Q: The target is an ABM domain-containing protein from Hyalangium, possibly a single domain of it: MQDEIVYVVAKLQARAGKEEALWKLIEPLVEPTRKEKGCRSYMALRDRSSPTVLTLVEEWDTEADLNTHLALPHLQKVFAQFADLLASPPEIIRYRRLA

The starting design is a 94-residue minibinder: SAEELERLLRRLLREADKDEEEVKRLIDRIKSVVRDFGVSEEEARRADRALDALIEAIKRSFRGGEPNDPEFRVYFNIALSYLKALIRRARENQ

Folding the sequences together gives this model.
């Protein structure tokens, strides 16, 4: 049976000088998120060419599991801080794997 | 003005999960007010982009049948963050 695996790529471009503040906001989320129901992987990546860019690459068993994650109150508080930390609104895209 | 933007934000919060067309109309009005904001054009553009992303999330949410889904709330809170920052900056320049 084809499962509903959802891949997420979230590109967070920090304002100049806010790179470490952004990481401090995101870093505490990583290990707890990996323990959430349906989280298959959750990686925080720094762009090797552009250190202002933090990318989250995620894999979830189902869209419902991802939606439960996104509804967590502490995550909503993180989103509320983005205007002060990001150079532009985040790019968050859900993907289906083709290969 | 900042006062107008605050009134529109409060209406948007009240209507966010009730009526797709009213939410879209409110967002369009908010975008118009943001474009005329004279304090920081760069911050106004960032808010405008966040509102565009919220509109796309609304379209996906209603196509998916859940007007109050968590993805909508993500983009709503992000857009709200940018709108509040714009209001704060306007008040700091008085």

Where do they meet?

A: The binder's third and fourth helices lie against the target's helical residues between Asn67 and Asp84, the loop from Leu86 to Pro90, and strand residues Ile92 and Arg94. Target Arg15 sits on a nearby loop. All structures and binding effects here are computed, so however plausible they seem, none is a measurement.

Q: Explain briefly how the binder substitution Glu71Leu changes binding.

A: It leaves predicted binding about as is, so the start remains the running best. On helix 4, the glutamate grazes target Arg94, whereas leucine packs against both Arg94 and Ile92. Binder Asp69 gains a salt bridge to target Arg94, but binder Glu43 loses its bridge to target Arg15, so gains and losses may cancel.

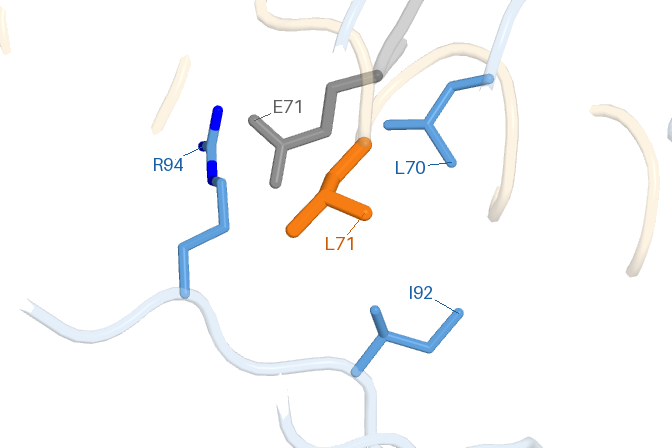
Glu71Leu near target Leu70, Ile92 and Arg94, with the old side chain gray, the new one orange and target residues blue. Each close-up shows one of several predicted models, with close polar atoms joined by dashes; the text counts only contacts that most of the models share.

Q: Do Tyr75Ala and Ile78Ser together tend to improve or spoil binding?

A: They are predicted to spoil it badly. On helix 4, Tyr75 hydrogen-bonds to the backbone of target Ile92, and Ile78 rests on target Phe79, Phe82 and Pro90. With both shortened, no reliable complex emerges. Stripping a hydrophobic patch of its partner is probably costly, though the two effects cannot be separated.

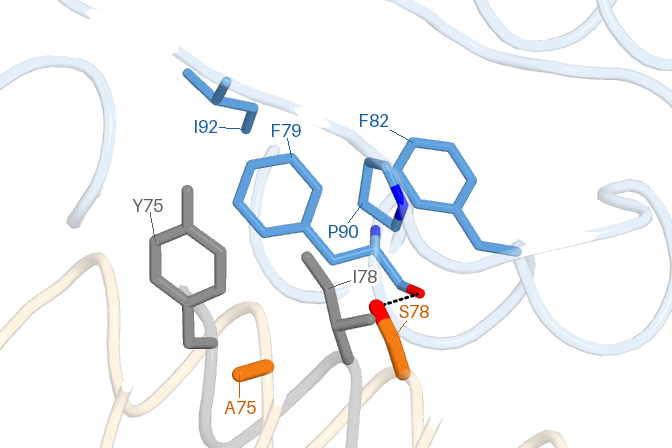
Tyr75Ala and Ile78Ser with target Phe79, Phe82, Pro90 and Ile92.

Q: If Arg46Tyr went into the binder, would the complex be more or less stable?

A: Less stable, by prediction. Arg46, on helix 3, packs against target Ala87 and hydrogen-bonds to its backbone, while lying near the like charge of target Arg15. Tyrosine removes that repulsion, yet the binder's placement becomes uncertain. A rigid ring may fit poorly beside this loop.

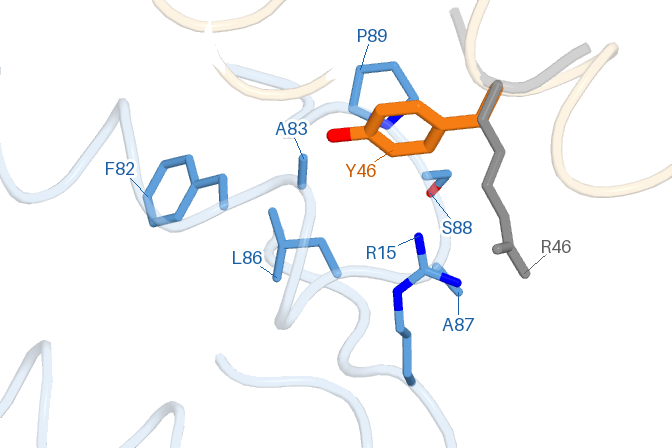
Arg46Tyr beside target Arg15 and the loop from Leu86 to Pro89.

Q: How does Val74Ile change binding?

A: It erodes predicted binding. Val74, on helix 4, nestles against target Leu70 and Phe79. Isoleucine adds just one carbon, but yields no dependable arrangement, which suggests a snug fit for valine.

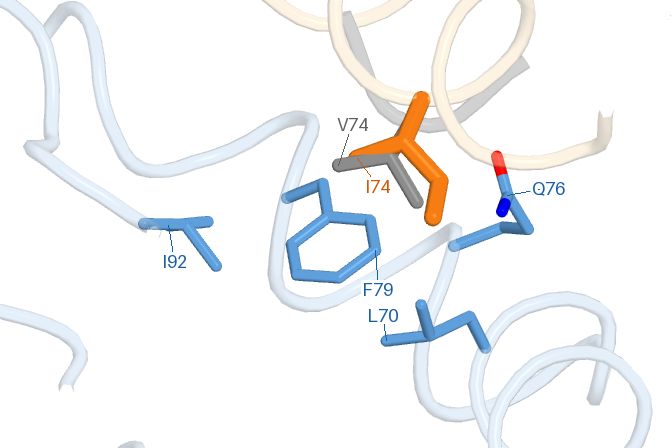
Val74Ile among target Leu70, Gln76, Phe79 and Ile92.

Q: Does Ser81Trp improve binding or spoil it?

A: It is expected to spoil it severely. Ser81, on helix 4, sits close enough to hydrogen-bond to the backbone of target Ala80 and Ala83. Tryptophan probably cannot fit so narrow a gap, and the complex is left poorly defined.

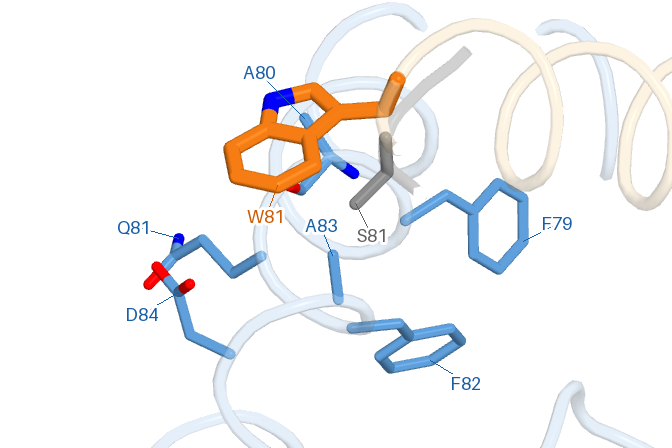
Ser81Trp against the target stretch from Phe79 to Asp84.

Q: With Glu71Val, Ser81Pro and Ala85Met, would the complex be more or less stable?

A: Far less stable in the prediction, with no trustworthy placement. Glu71 only brushes target Arg94, and Ala85 only brushes target Ala83 and Asp84. Proline is a natural suspect, since it removes the serine hydroxyl and can disrupt helix 4, but this design does not isolate it.

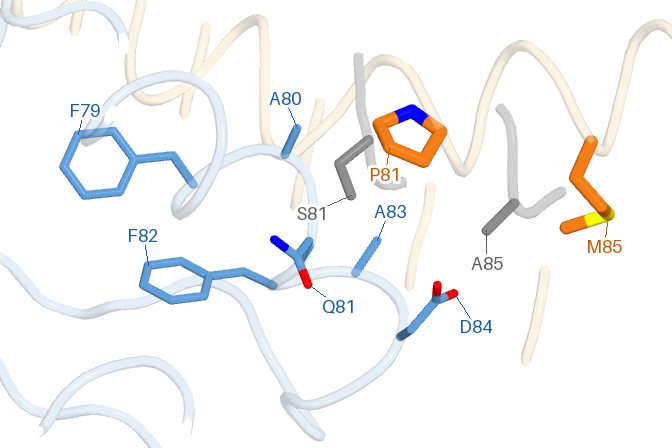
Ser81Pro and Ala85Met facing target residues Phe79 to Asp84.

Q: What does Ile78Trp do to binding?

A: It weakens predicted binding. Isoleucine fits against target Phe79, Phe82 and Pro90, whereas tryptophan gives no convincing complex. Both are hydrophobic, so size and shape probably matter here too.

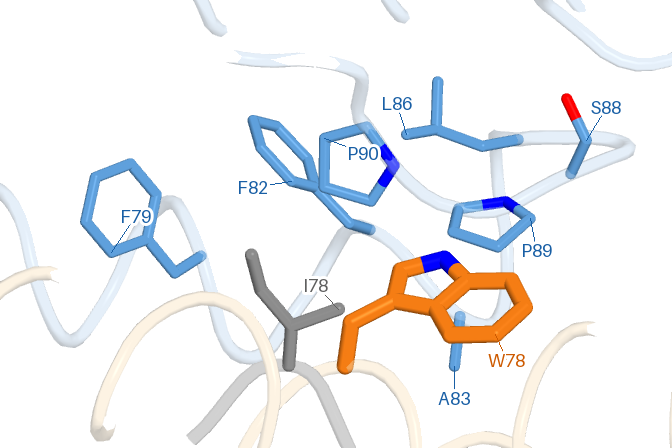
Ile78Trp with target Phe79, Phe82, Pro89 and Pro90.

Q: Does Ala85Arg tend to help binding or hurt it?

A: It helps in the prediction, and this design becomes the running best. Alanine scarcely reaches the target from helix 4, but arginine packs on target Ala83 and forms a salt bridge with Asp84. That apparently outweighs its nearness to positive target Arg15 and the loss of binder Ser81's hydrogen bond to target Ala80.

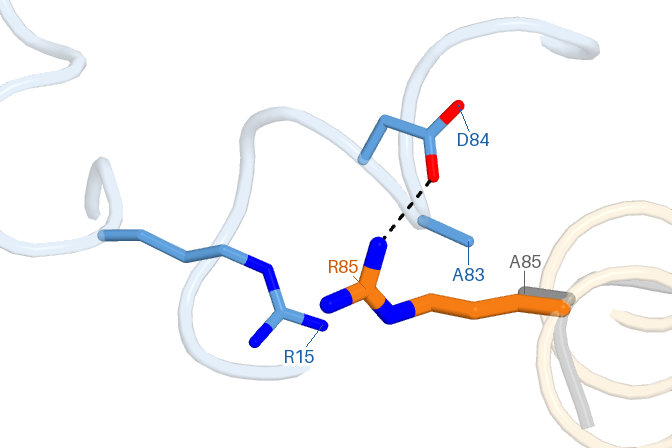
Ala85Arg near target Arg15, Ala83 and Asp84.

Q: If Asn77Ile were added, would the complex be more or less stable?

A: More stable, as modelled, so it joins Arg85 in the running best. On helix 4, the asparagine hydrogen-bonds to target Gln76, while isoleucine packs against Gln76, Phe79 and Ala80. Covering this largely nonpolar surface seems worth more than a hydrogen bond that water could also supply.

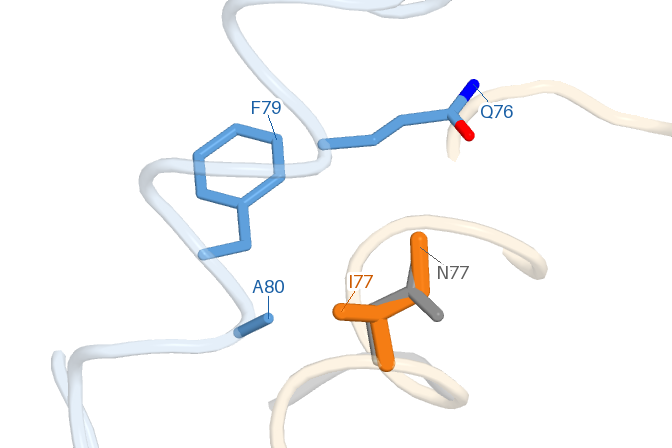
Asn77Ile against target Gln76, Phe79 and Ala80.

Q: How do Glu71Lys, Ser81Trp and Arg85Tyr together change binding?

A: They sharply erode predicted binding, and the binder finds no clear position. Lysine puts a positive charge near target Arg94, and tyrosine cannot keep the salt bridge to target Asp84. Tryptophan at binder position 81 is already very damaging alone, so little can be inferred about the others.

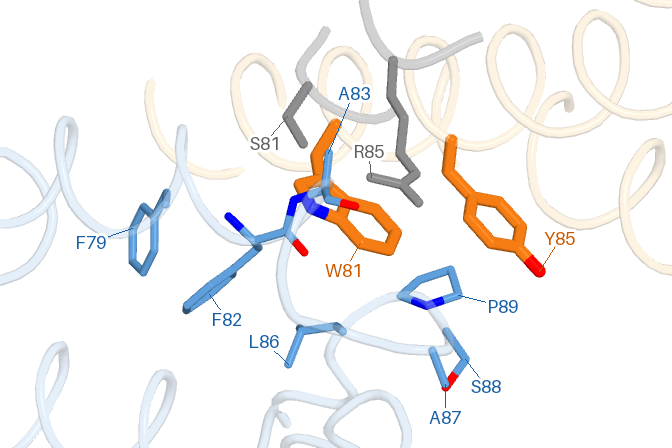
Ser81Trp and Arg85Tyr near target Phe79, Phe82, Ala83 and Leu86 to Pro89.

Q: Do Arg46Glu, Val74Ile and Ser81Val improve binding or spoil it?

A: The prediction is that they spoil it greatly. Glu46 turns repulsion from target Arg15 into a salt bridge, but gives up target Ala87. Ile74 keeps target Phe79 and loses Leu70, and Val81 touches target Ala83 without serine's hydrogen bond. Binder Tyr75 also loses its bond to target Ile92. An attractive charge pair does not rescue this combination.

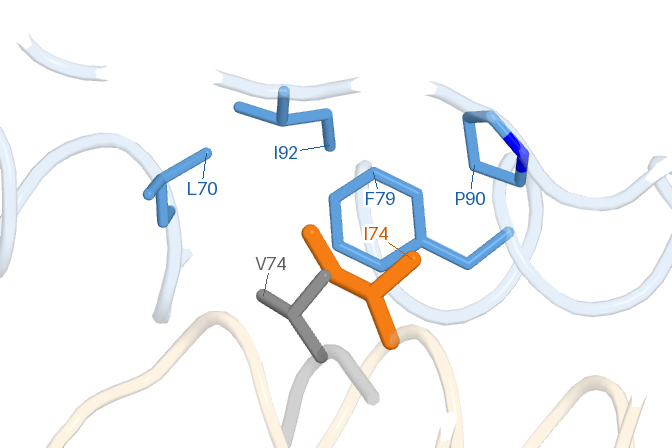
Val74Ile with target Leu70, Phe79, Pro90 and Ile92.

Q: Would Arg49Lys, Val74Ile and Tyr82Lys make the complex more or less stable?

A: Much less stable, as computed, with no credible bound arrangement. Arg49, on helix 3, leans on target Pro89. Tyr82, on helix 4, packs on target Ala83 and Pro89 and hydrogen-bonds to the backbone of Leu86 and Ser88. Losing that ring plausibly hurts, but Ile74 is also unfavorable by itself.

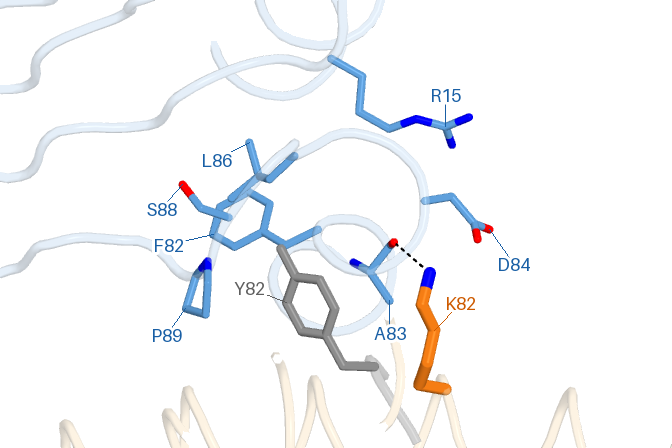
Tyr82Lys near target Arg15, Ala83, Leu86, Ser88 and Pro89.

Q: Explain briefly how Ala50Leu and Arg88Leu change binding.

A: They erode predicted binding heavily. Ala50, on helix 3, packs on target Pro89, yet the larger leucine hardly touches it, perhaps because it cannot sit as close. On helix 4, Leu88 gives up arginine's salt bridge to target Asp84 and makes no lasting contact. Either change could be responsible.

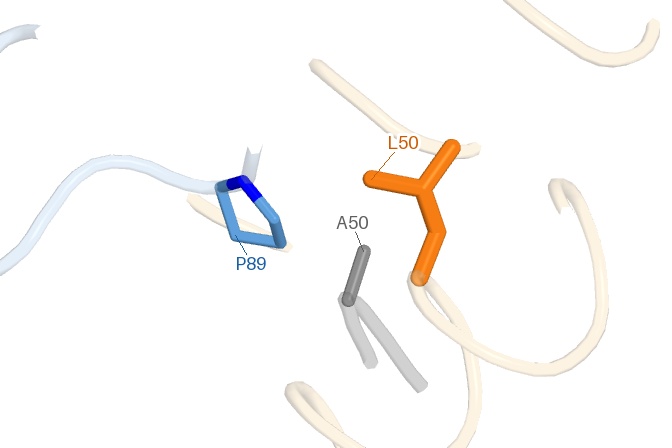
Ala50Leu beside target Pro89.

Q: Do Arg73Phe and Tyr82Trp tend to improve or spoil binding?

A: They are expected to spoil it considerably. On helix 4, Phe73 loses arginine's hydrogen bond to target Gln76. Trp82 packs broadly against target Arg15, Ala83, Leu86, Ser88 and Pro89, but lacks tyrosine's backbone hydrogen bonds. The extra packing apparently cannot repay the polar contacts lost across the pair.

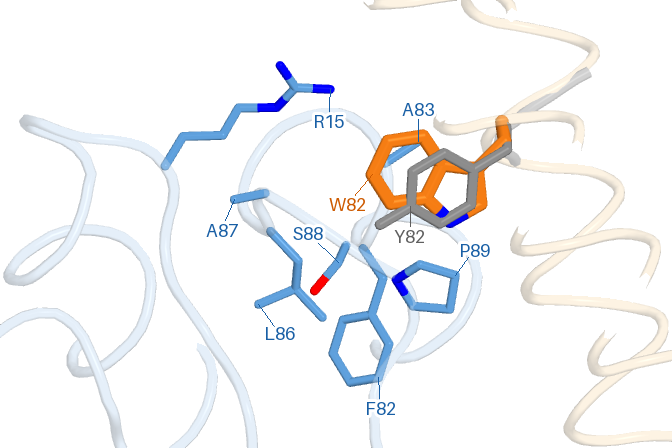
Tyr82Trp among target Arg15, Ala83, Leu86, Ser88 and Pro89.

Q: If Arg35Ala and Arg46Ala went in, would the complex be more or less stable?

A: More stable in the prediction, and both enter the running best. Position 35, on helix 2, has no lasting target contact either way. Ala46 only skims the target loop, giving up the hydrogen bond to Ala87 but also the repulsion from Arg15, and binder Tyr82 gains packing on target Ser88. Charge relief may help, though neither substitution appears alone.

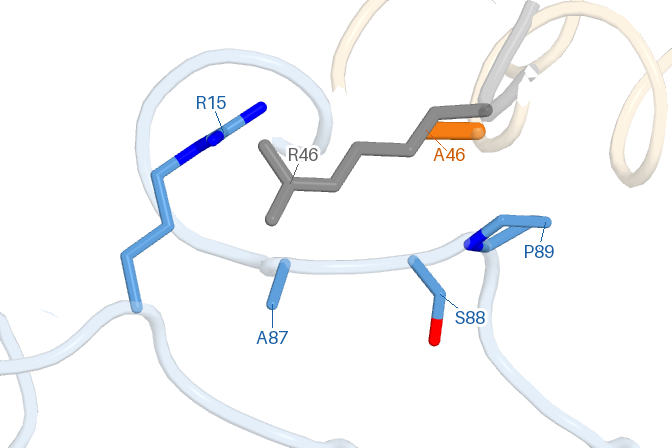
Arg46Ala near target Arg15, Ala87, Ser88 and Pro89.

Q: What do Leu5Ile, Ile58Val and Gly64Arg do to binding?

A: They boost predicted binding, and all three are carried into the running best. Position 5 is on helix 1, and the others are on helix 3. None holds a contact with the target before or after, so the contacts do not explain the gain.

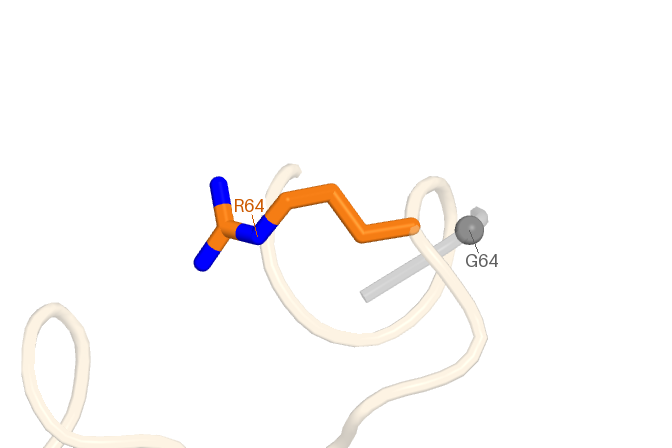
Gly64Arg, with no target residue close enough to be drawn.

Q: Do Ala46Pro, Ile77Met and Arg88Thr help binding or hurt it?

A: They hurt it, by prediction. Proline skims the target loop much as alanine does. Methionine only grazes target Gln76, Phe79 and Ala80, where isoleucine packs, and Thr88 loses the salt bridge to target Asp84. Both losses are plausible causes.

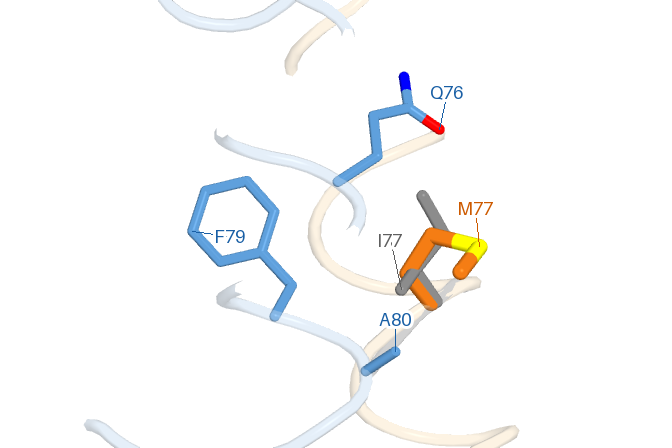
Ile77Met facing target Gln76, Phe79 and Ala80.

Q: With Tyr82Lys alone, would the complex be more or less stable?

A: Far less stable, as modelled. Lysine packs on target Ala83 and hydrogen-bonds to its backbone, but abandons tyrosine's contacts with target Leu86, Ser88 and Pro89 and brings a positive charge near Arg15. The binder shifts, and its Arg49 and Ala50 come off target Pro89. The tyrosine appears to anchor the binder on this loop.

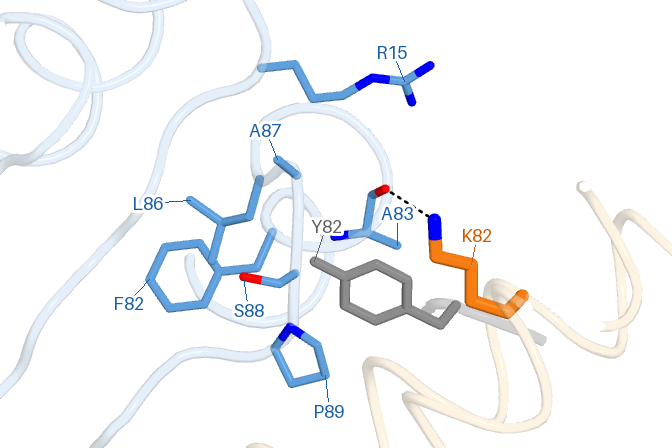
Tyr82Lys by target Arg15, Ala83 and the loop from Leu86 to Pro89.

Q: How does Phe76Tyr change binding?

A: It leaves predicted binding essentially as is, and the running best stands. Although on helix 4, neither side chain keeps contact with the target, so the added hydroxyl presumably has little to offer.

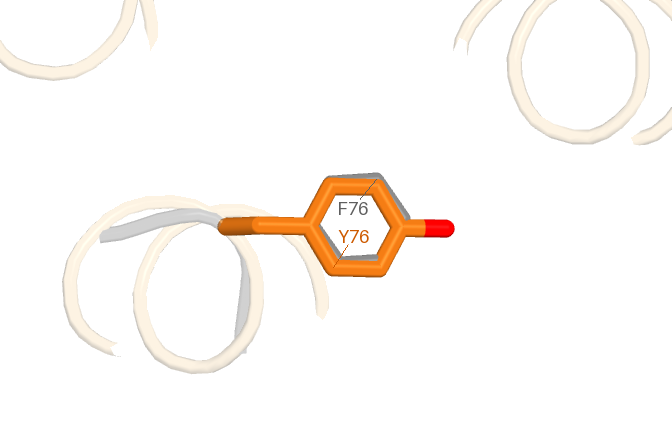
Phe76Tyr, with no target residue near enough to be shown.

Q: Which design is best overall?

A: The one carrying Leu5Ile, Arg35Ala, Arg46Ala, Ile58Val, Gly64Arg, Asn77Ile and Ala85Arg. It is predicted to bind far better than the start, with a confidently modelled interface.

Its sequence is: SAEEIERLLRRLLREADKDEEEVKRLIDRIKSVVADFGVSEEEARAADRALDALIEAVKRSFRRGEPNDPEFRVYFIIALSYLKRLIRRARENQ

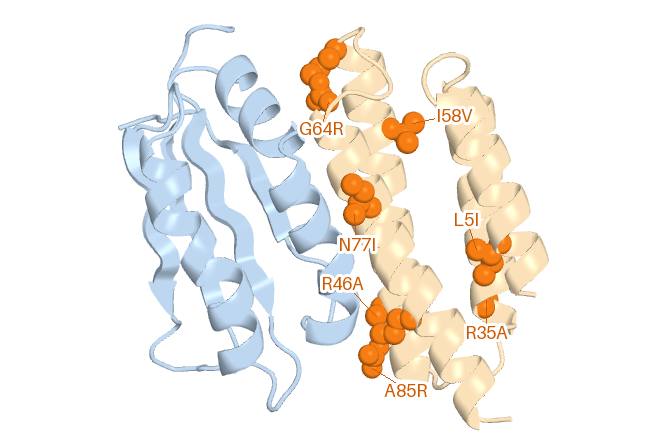
The whole final complex, with the target pale blue, the binder pale orange and side chains that differ from the start as orange spheres.

Q: What does this target want from a binder?

A: The predictions favor a closely fitted helix 4. Binder Val74, Ile77 and Ile78 supply medium-sized, branched hydrophobic side chains for the surface formed by target Leu70, Phe79, Ala80, Phe82 and Pro90. Binder Tyr75, Ser81 and Tyr82 offer hydroxyls to the target's backbone, with Tyr82 also packing on the loop. Binder Arg85 and Arg88 pair with target Asp84, and binder Glu71 with target Arg94, although leucine does about as well there. On helix 3, Arg49 and Ala50 rest on target Pro89, and alanine is accommodated at position 46.

The predictions disfavor extra bulk at binder positions 74, 78 and 81, tyrosine at 46 and lysine at 82. Designs that drop Arg88 also fare worse, though always alongside other substitutions.